The starting design is an 83-residue, three-helix minibinder that sits against a largely helical patch of UDP-2,3-diacylglucosamine hydrolase from Actinobacillus succinogenes. All structures and effects on binding described here come from computational prediction, not laboratory measurement.

Target sequence: MHKTYFIADLHLSETRPNLTALFVDFMQHLAPDADAVYILGDLFDFWIGDDERSPLIDTVKNQIRTLVQQGVPCYFIHGNRDFLLGKRFAGDCGLRLLPEYQVIDLYGEPTLICHGDTLCTDDLHYQAFRRKVHRPWLQWLFRRLPLKVRLKIAQNIRTKSSRDKQNKSQAIMDVNPEFTRRIFERFQVKRLIHGHTHRQNIHQIPPHFERIVLGDWGETASILEVTPQDIRFRQ

Starting binder: MTAEEIQREIIRTFSKIMALLRSGKLSEEDREEVYELLRIVFVSYLFAPEPGASPEEERIRNQRIMLRNLQRLKEVVERKANQ

The two are predicted to dock like this:
């Protein structure tokens, strides 16, 4: 009965109800048996403020709340599309917000978890963007913009982020193993779990390091299951 | 100006723009134009070009540009509110 689930990059939206159905199915049928569920960012396609109300948001809150009430803690690390998800949303459903980088004890193995958007430290343009969107004063301004304006800004971020990710983030992760080694050294871990790049895989990095990339959700859910004996993606 | 001083001026200028938008003095057409200008100001700040300088110098430079753009937008909104 010892298992932990990791998901990321669901990109839930009102226009993609199939993804919402997959999320509800996971939360109702797999998650209740877990020790914990970790959401490593981009749960929503865009999060524009904790004051937004929609059937989608209500559904997600209800699923998280129900799971937490059943005794399964649910943790969240912000992604690049839902970095404004805040304490009001989290408090409403019992979601626990984690810092950008978190080391957890995963059945005796110290494991670094993060969304993965910051693993590309060589991308100074993205790093500047990242610092800006995390500034409390900018978040304060954004939350006070009219909803119509916030939606348009979010669309601009989506378009820009998708193009940049495809061209730079994947290339850096694929061709710069020294960058990955520095992350393992910085955090004193042998295992890293992250999302963001959407290239679902388990990379064995000699001599004994492991980098696990969560997939995005589409026709099927990408769910990582970790037990004391095994790490695998479920169907 | 320090980054914090520029930040305070940004907040002050933005707040004035929002107060004018809430005042009811702008037509629907003018309000939509101001919305588009607000979007442009925010997007321009968010995607400012890669810095050739330290993170603090980049912070100050980009904040100065945003403040200037908000000040110009405030002037536009004030003119529209007085028509």
């Amino acid at each position: 009965m010892h298992k932990t689930y990791f998901i990321a990059d669901l990109h839930l939206s009102e226009t993609r109800p199939n993804l919402t159905a997959l999320f509800v199915d996971f939360m109702q049928h797999l998650a209740p048996d877990a020790d914990a569920v970790y959401i490593l960012g981009d749960l929503f396609d865009f999060w524009i403020g904790d004051d937004e109300r929609s059937p989608l948001i209500d559904t997600v809150k209800n699923q998280i709340r129900t799971l937490v009430q059943q005794g399964v803690p649910c943790y969240f690390i912000h992604g690049n599309r839902d970095f404004l998800l805040g304490k009001r949303f989290a408090g409403d459903c019992g979601l626990r917000l984690l810092p950008e980088y978190q080391v957890i004890d995963l059945y005796g193995e110290p494991t670094l978890i993060c969304h993965g958007d910051t693993l590309c430290t060589d991308d100074l343009h993205y790093q500047a963007f990242r610092r800006k969107v995390h500034r409390p004063w900018l978040q304060w301004l954004f939350r006070r913009l009219p909803l119509k304006v916030r939606l348009k800004i979010a669309q601009n971020i989506r378009t820009k982020s998708s193009r940049d990710k495809q061209n730079k983030s994947q290339a850096i992760m694929d061709v710069n193993p020294e960058f990955t080694r520095r992350i393992f050294e910085r955090f004193q871990v042998k295992r890293l779990i992250h999302g963001h790049t959407h290239r679902q895989n388990i990379h064995q990095i000699p001599p004994h390091f492991e980098r696990i990339v969560l997939g995005d959700w589409g026709e099927t859910a990408s769910i990582l299951e970790v037990t004391p004996q095994d790490i695998r993606f479920r169907q | 100006m320090t980054a914090e001083e520029i930040q305070r001026e940004i907040i002050r200028t933005f707040s004035k723009i929002m107060a004018l938008l809430r005042s009811g003095k702008l037509s629907e057409e003018d309000r939509e134009e101001v919305y588009e200008l607000l979007r442009i100001v925010f997007v321009s700040y968010l995607f400012a070009p890669e810095p050739g300088a330290s993170p603090e110098e980049e912070r100050i430079r980009n904040q100065r540009i945003m403040l200037r753009n908000l000040q110009r937008l405030k002037e536009v909104v004030e003119r529209k509110a007085n028509q």

Below, residues numbered above 83 belong to the target, and the rest to the binder. Helix 2 supplies most of the interface, setting Phe42 among the target's Leu138, Leu141, Phe142, Leu145 and Ile153. Helices 1 and 3 gather around Trp137.

If we make Y35F/R39V/L46Y/F47Q, do we lose affinity? No, predicted affinity is kept. Phe35 holds the same contacts as tyrosine, suggesting that the hydroxyl is dispensable. Val39 gives up a hydrogen bond to Asn156, while Gln47 forms one to that residue's backbone. Positions 46 and 47 both leave Phe129, but Tyr46 reaches Val133, Leu138, Phe142 and Ile153, perhaps compensating. The starting design remains the running best.

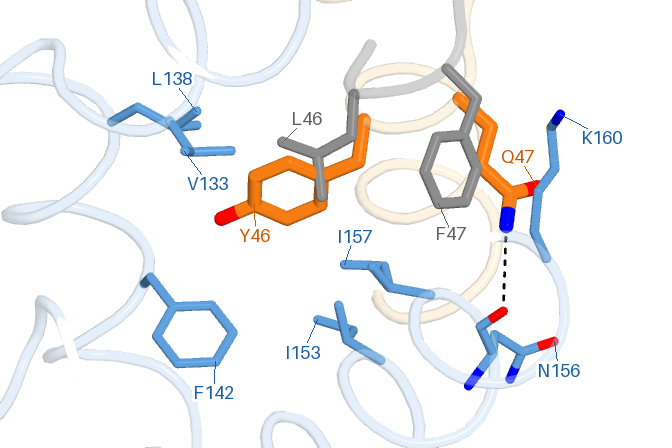
L46Y/F47Q, with old side chains gray, new ones orange, and target residues, including Phe142, Asn156 and Lys160, blue. Throughout, dashed lines are the polar contacts of just the one model drawn; the text follows the consensus of the predictions, so the two can differ.

Would Y35E be a step backward for this binder? Probably, the prediction suggests, so it is not kept. On helix 2, Tyr35 lies against Pro146, Lys148 and Val149. Glutamate might seem a natural partner for Lys148, yet it loses that contact, and the binder's Glu32 loses its salt bridge to the same lysine. New salt bridges elsewhere apparently fall short of compensating.

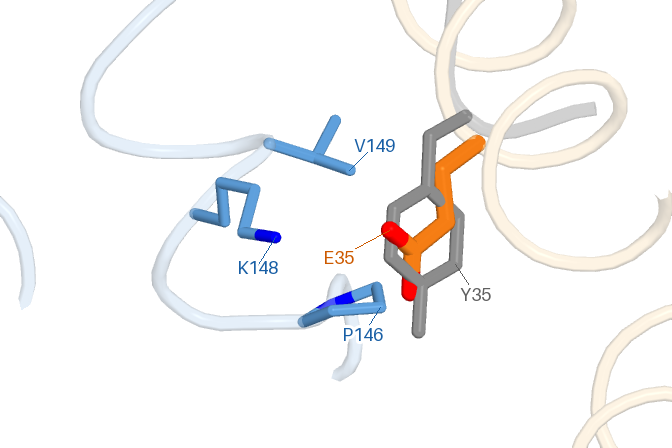
Y35E beside the target's Pro146, Lys148 and Val149.

Is R39Y/E50D/N62H/M66F a neutral change as far as binding goes? No, it is predicted to be beneficial, and this design becomes the running best. Tyr39 preserves arginine's hydrogen bond to Asn156 and also rests against that residue. It removes a positive charge beside Lys152, which now pairs with the binder's Glu36. On helix 3, Phe66 keeps Trp137 and adds Leu141. Asp50 and His62 make no lasting contact, so the new rings are plausible contributors, though neither is tested alone.

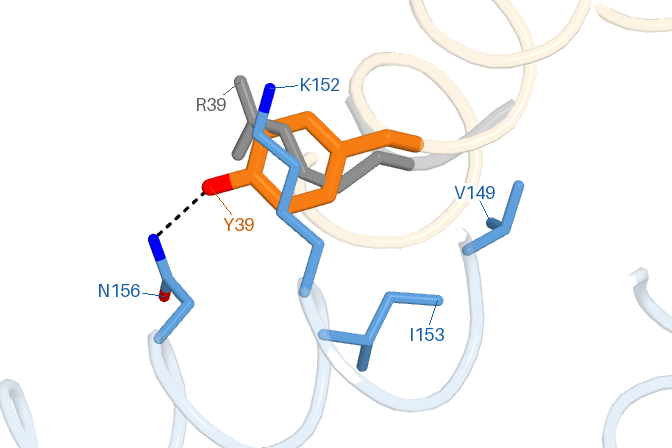
R39Y with the target's Val149, Lys152, Ile153 and Asn156.

For binding to the target, is the F47M variant an upgrade or a downgrade? Neither; it is modelled as a sideways move, and Phe47 stays. At the end of helix 2, methionine retains Lys160 but lets go of Phe129 and Ile157. Gains elsewhere, including a hydrogen bond from Gln7 to Trp137, may offset the missing ring.

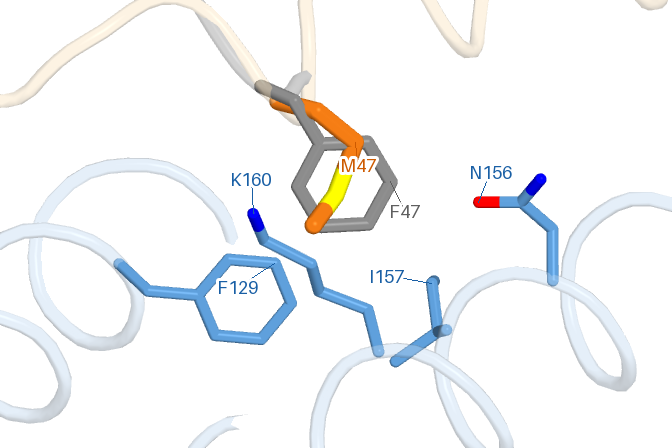
F47M near the target's Phe129, Asn156, Ile157 and Lys160.

If we make Y39E/F47V/A48Y/R59W, do we lose affinity? No, computed affinity holds roughly level, and the running best stands. Glu39 still hydrogen-bonds to Asn156, Val47 reaches only Lys160, and Tyr48 merely grazes Lys132. Trp59 removes a like-charge pairing with Arg135 and leans on Ala128, Arg131 and Lys132. Any benefit may be cancelled by lost polar contacts, including the Glu36 bridge to Lys152.

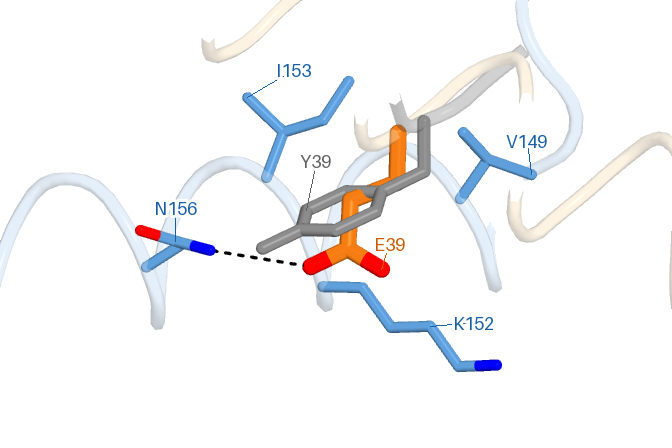
Y39E alongside the target's Lys152, Ile153 and Asn156.

Would I10F/Y39W/V43Y/R59W be a step backward? Yes, predicted binding worsens, and the mutations are dropped. Phe10 adds Leu141 and Tyr43 adds Ile157, but Trp39 lacks the hydrogen bond to Asn156, and Trp59 finds no stable partner this time. The Glu36 bridge and Leu46's backbone hydrogen bond to Lys132 also disappear. So much bulk may fit poorly, though no single mutation can be blamed.

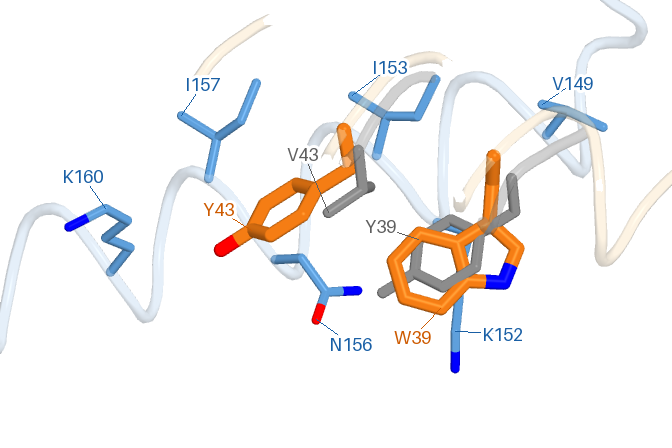
Y39W/V43Y with the target's Lys152, Ile153, Asn156 and Ile157.

Is I11L/F47Q/A48E/Q63M neutral for binding? Yes, about neutral in the prediction, so nothing carries forward. On helix 1, Leu11 extends beyond Trp140 to Trp137 and Leu141, while helix 3's Met63 stays on Trp137. Against that, Gln47 surrenders the ring's packing, and Glu48 meets His125 and Lys160 at the price of approaching the negatively charged Asp164.

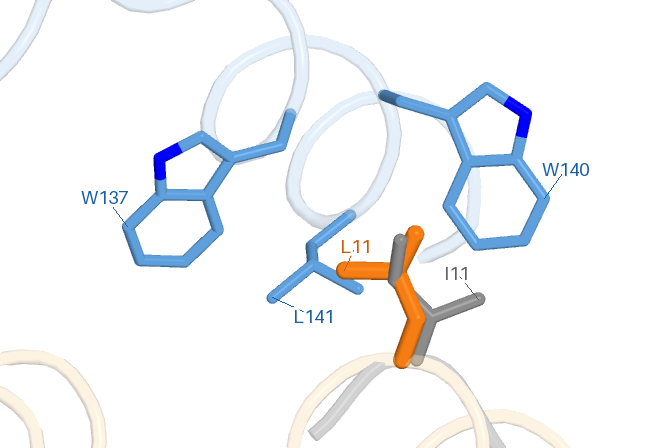
I11L beside the target's Trp137, Trp140 and Leu141.

Is the Q7E/R31I/P55L variant an upgrade or a downgrade? A slight predicted upgrade, and all three mutations join the running best. Glu7 lies on Trp137 as glutamine does, Ile31 has no consistent partner on the target, and Leu55 only brushes Arg131. These contacts do not explain the gain.

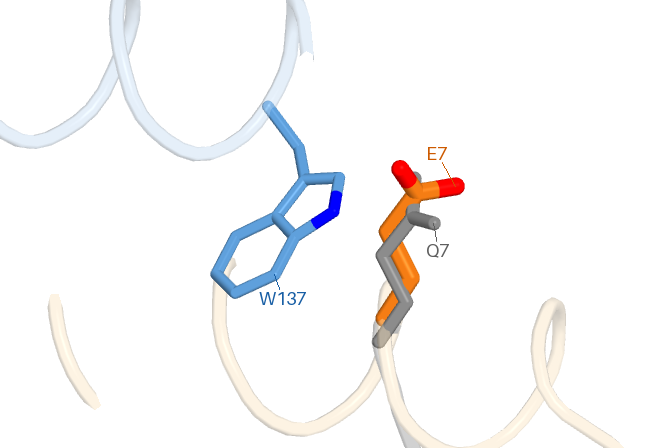
Q7E next to the target's Trp137.

If we make Y35E/P51Q/V76I, do we lose affinity? No, expected affinity is much the same, and the running best is unchanged. Here Glu35 does form a salt bridge with Lys148, but Glu32 loses its own, so one acid appears to replace another. Gln51 in the loop and Ile76 on helix 3 do not engage the target.

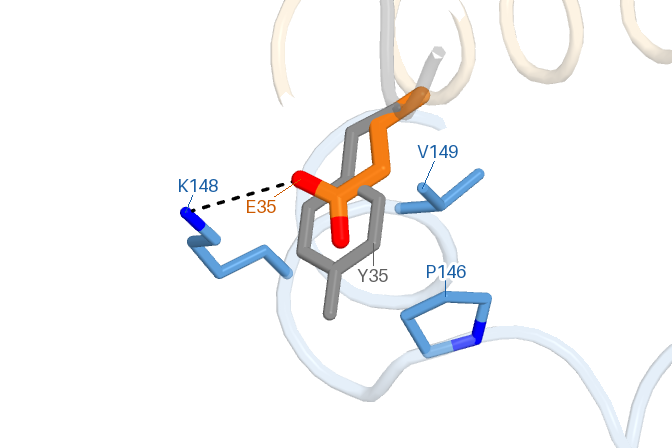
Y35E with the target's Pro146, Lys148 and Val149.

Would Y35E alone be a step backward now? No, the prediction is more like standing still, and Tyr35 stays. As before, positions 32 and 35 both lose Lys148. This time the binder's Met18 reaches Leu145 and Arg22 hydrogen-bonds to the backbone of Arg144, which may cushion the loss. A mutation's cost seems to depend on the surrounding sequence.

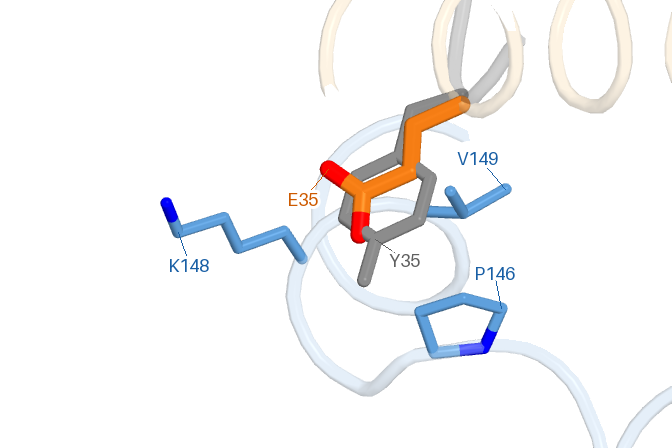
Y35E alone, near the target's Pro146, Lys148 and Val149.

Is F14Y a neutral change? No, it is computed to be slightly beneficial, and it enters the running best. This helix 1 ring keeps Trp140, Leu141 and Leu145, leaves Arg144, and gains a hydrogen bond to the backbone of Leu141. The added hydroxyl plausibly helps by finding a polar partner while preserving most of the packing.

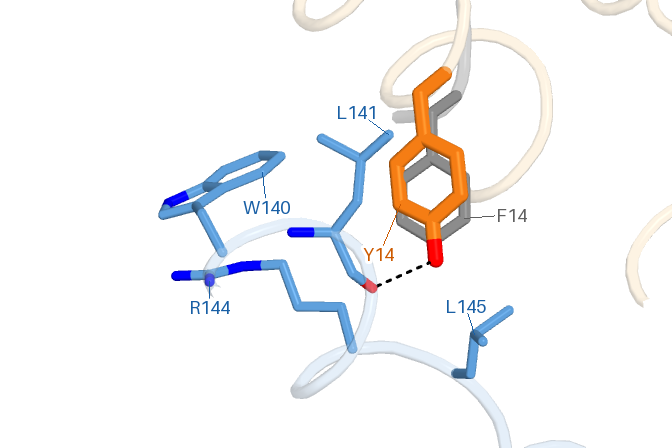
F14Y among the target's Trp140, Leu141, Arg144 and Leu145.

For binding, is Q63I an upgrade or a downgrade? Neither, by prediction, so Gln63 remains on helix 3. Isoleucine still touches Trp137 but cannot reproduce glutamine's hydrogen bond. The binder's Glu7 now bonds to that tryptophan instead, possibly making up the difference.

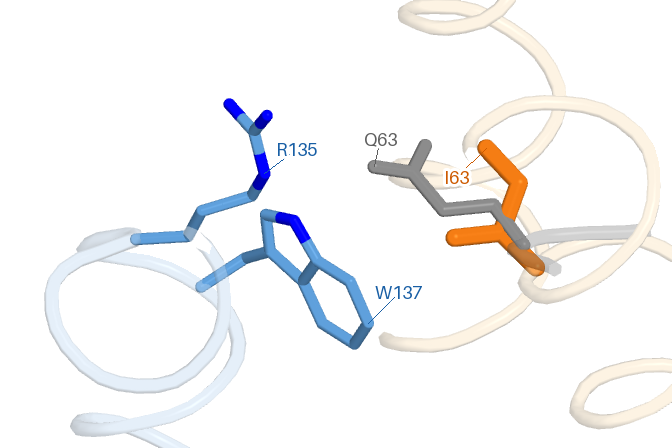
Q63I beside the target's Arg135 and Trp137.

If we make E36Q/F42P/A48D, do we lose affinity? Yes, predicted affinity falls sharply, and the design is discarded. Beforehand, Glu36 pairs with Lys152, Phe42 fills the hydrophobic centre, and Ala48's backbone bonds to Lys132. Afterward, the binder cannot be placed reliably, so its contacts are unknown. Proline is the likeliest culprit, since it removes the central ring and tends to break helices, but it is not tested separately.

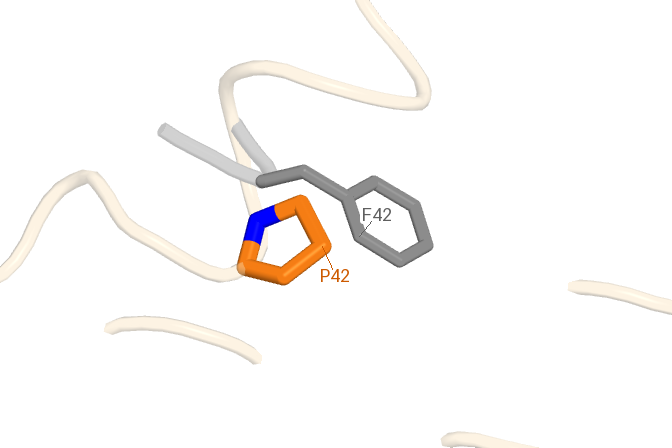
F42P, with the earlier binder laid onto the new pose and no target residues drawn.

Would E7Q/Y14F/Y39R be a step backward? No, modelled binding hardly moves, and the running best holds. All three mutations restore starting residues. Gln7 still touches Trp137 and Arg39 still bonds to Asn156, while position 14's hydrogen bond and the Glu36 bridge vanish. The contacts do not clearly explain this tolerance, which cautions against treating Glu7, Tyr14 or Tyr39 as essential.

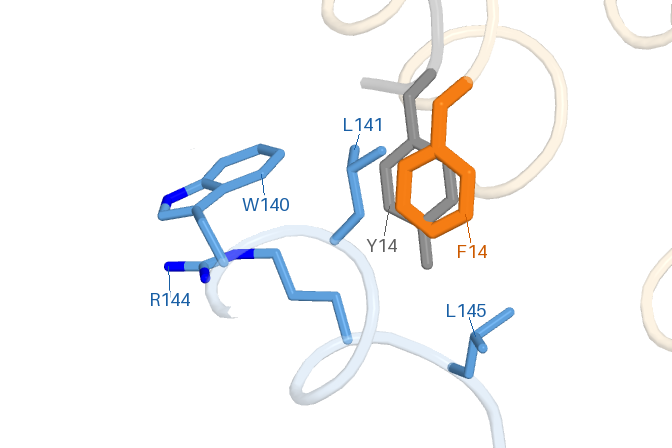
Y14F with the target's Trp140, Leu141, Arg144 and Leu145.

The best design overall carries Q7E/F14Y/R31I/R39Y/E50D/P55L/N62H/M66F and is predicted to bind far better than the start, with a confidently modelled interface.

Final binder: MTAEEIEREIIRTYSKIMALLRSGKLSEEDIEEVYELLYIVFVSYLFAPDPGASLEEERIRHQRIFLRNLQRLKEVVERKANQ

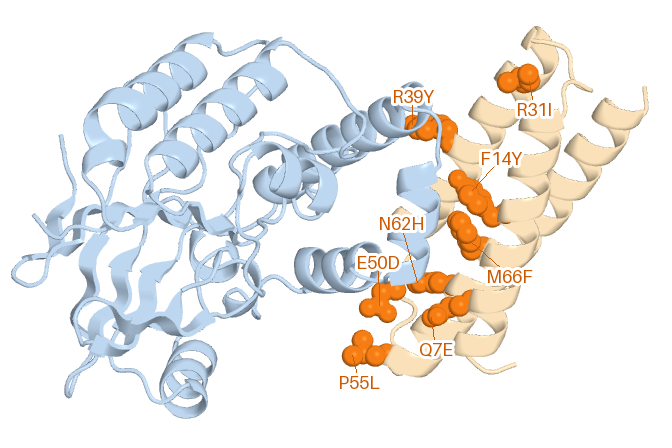
The final complex, with the target pale blue, the binder pale orange, and side chains that differ from the start as orange spheres.

Against this target, the predictions favor an unbroken helix 2 with a large hydrophobic residue, Phe42, at the centre, supported by Leu38, Tyr45 and Leu46. They favor covering the target's Trp137, Trp140 and Leu141 with nonpolar or aromatic side chains at binder positions 10, 11, 14 and 66, with a slight preference for tyrosine at 14. Position 39 appears suited to a side chain that hydrogen-bonds to Asn156, while acids at 32 and 36 pair with Lys148 and Lys152. Positions 47 and 63 tolerate some variety. The predictions argue against glutamate in place of the ring at 35, which never brings a gain, against crowding positions 10, 39, 43 and 59 with larger aromatics all at once, and most strongly against the combination that puts proline at 42.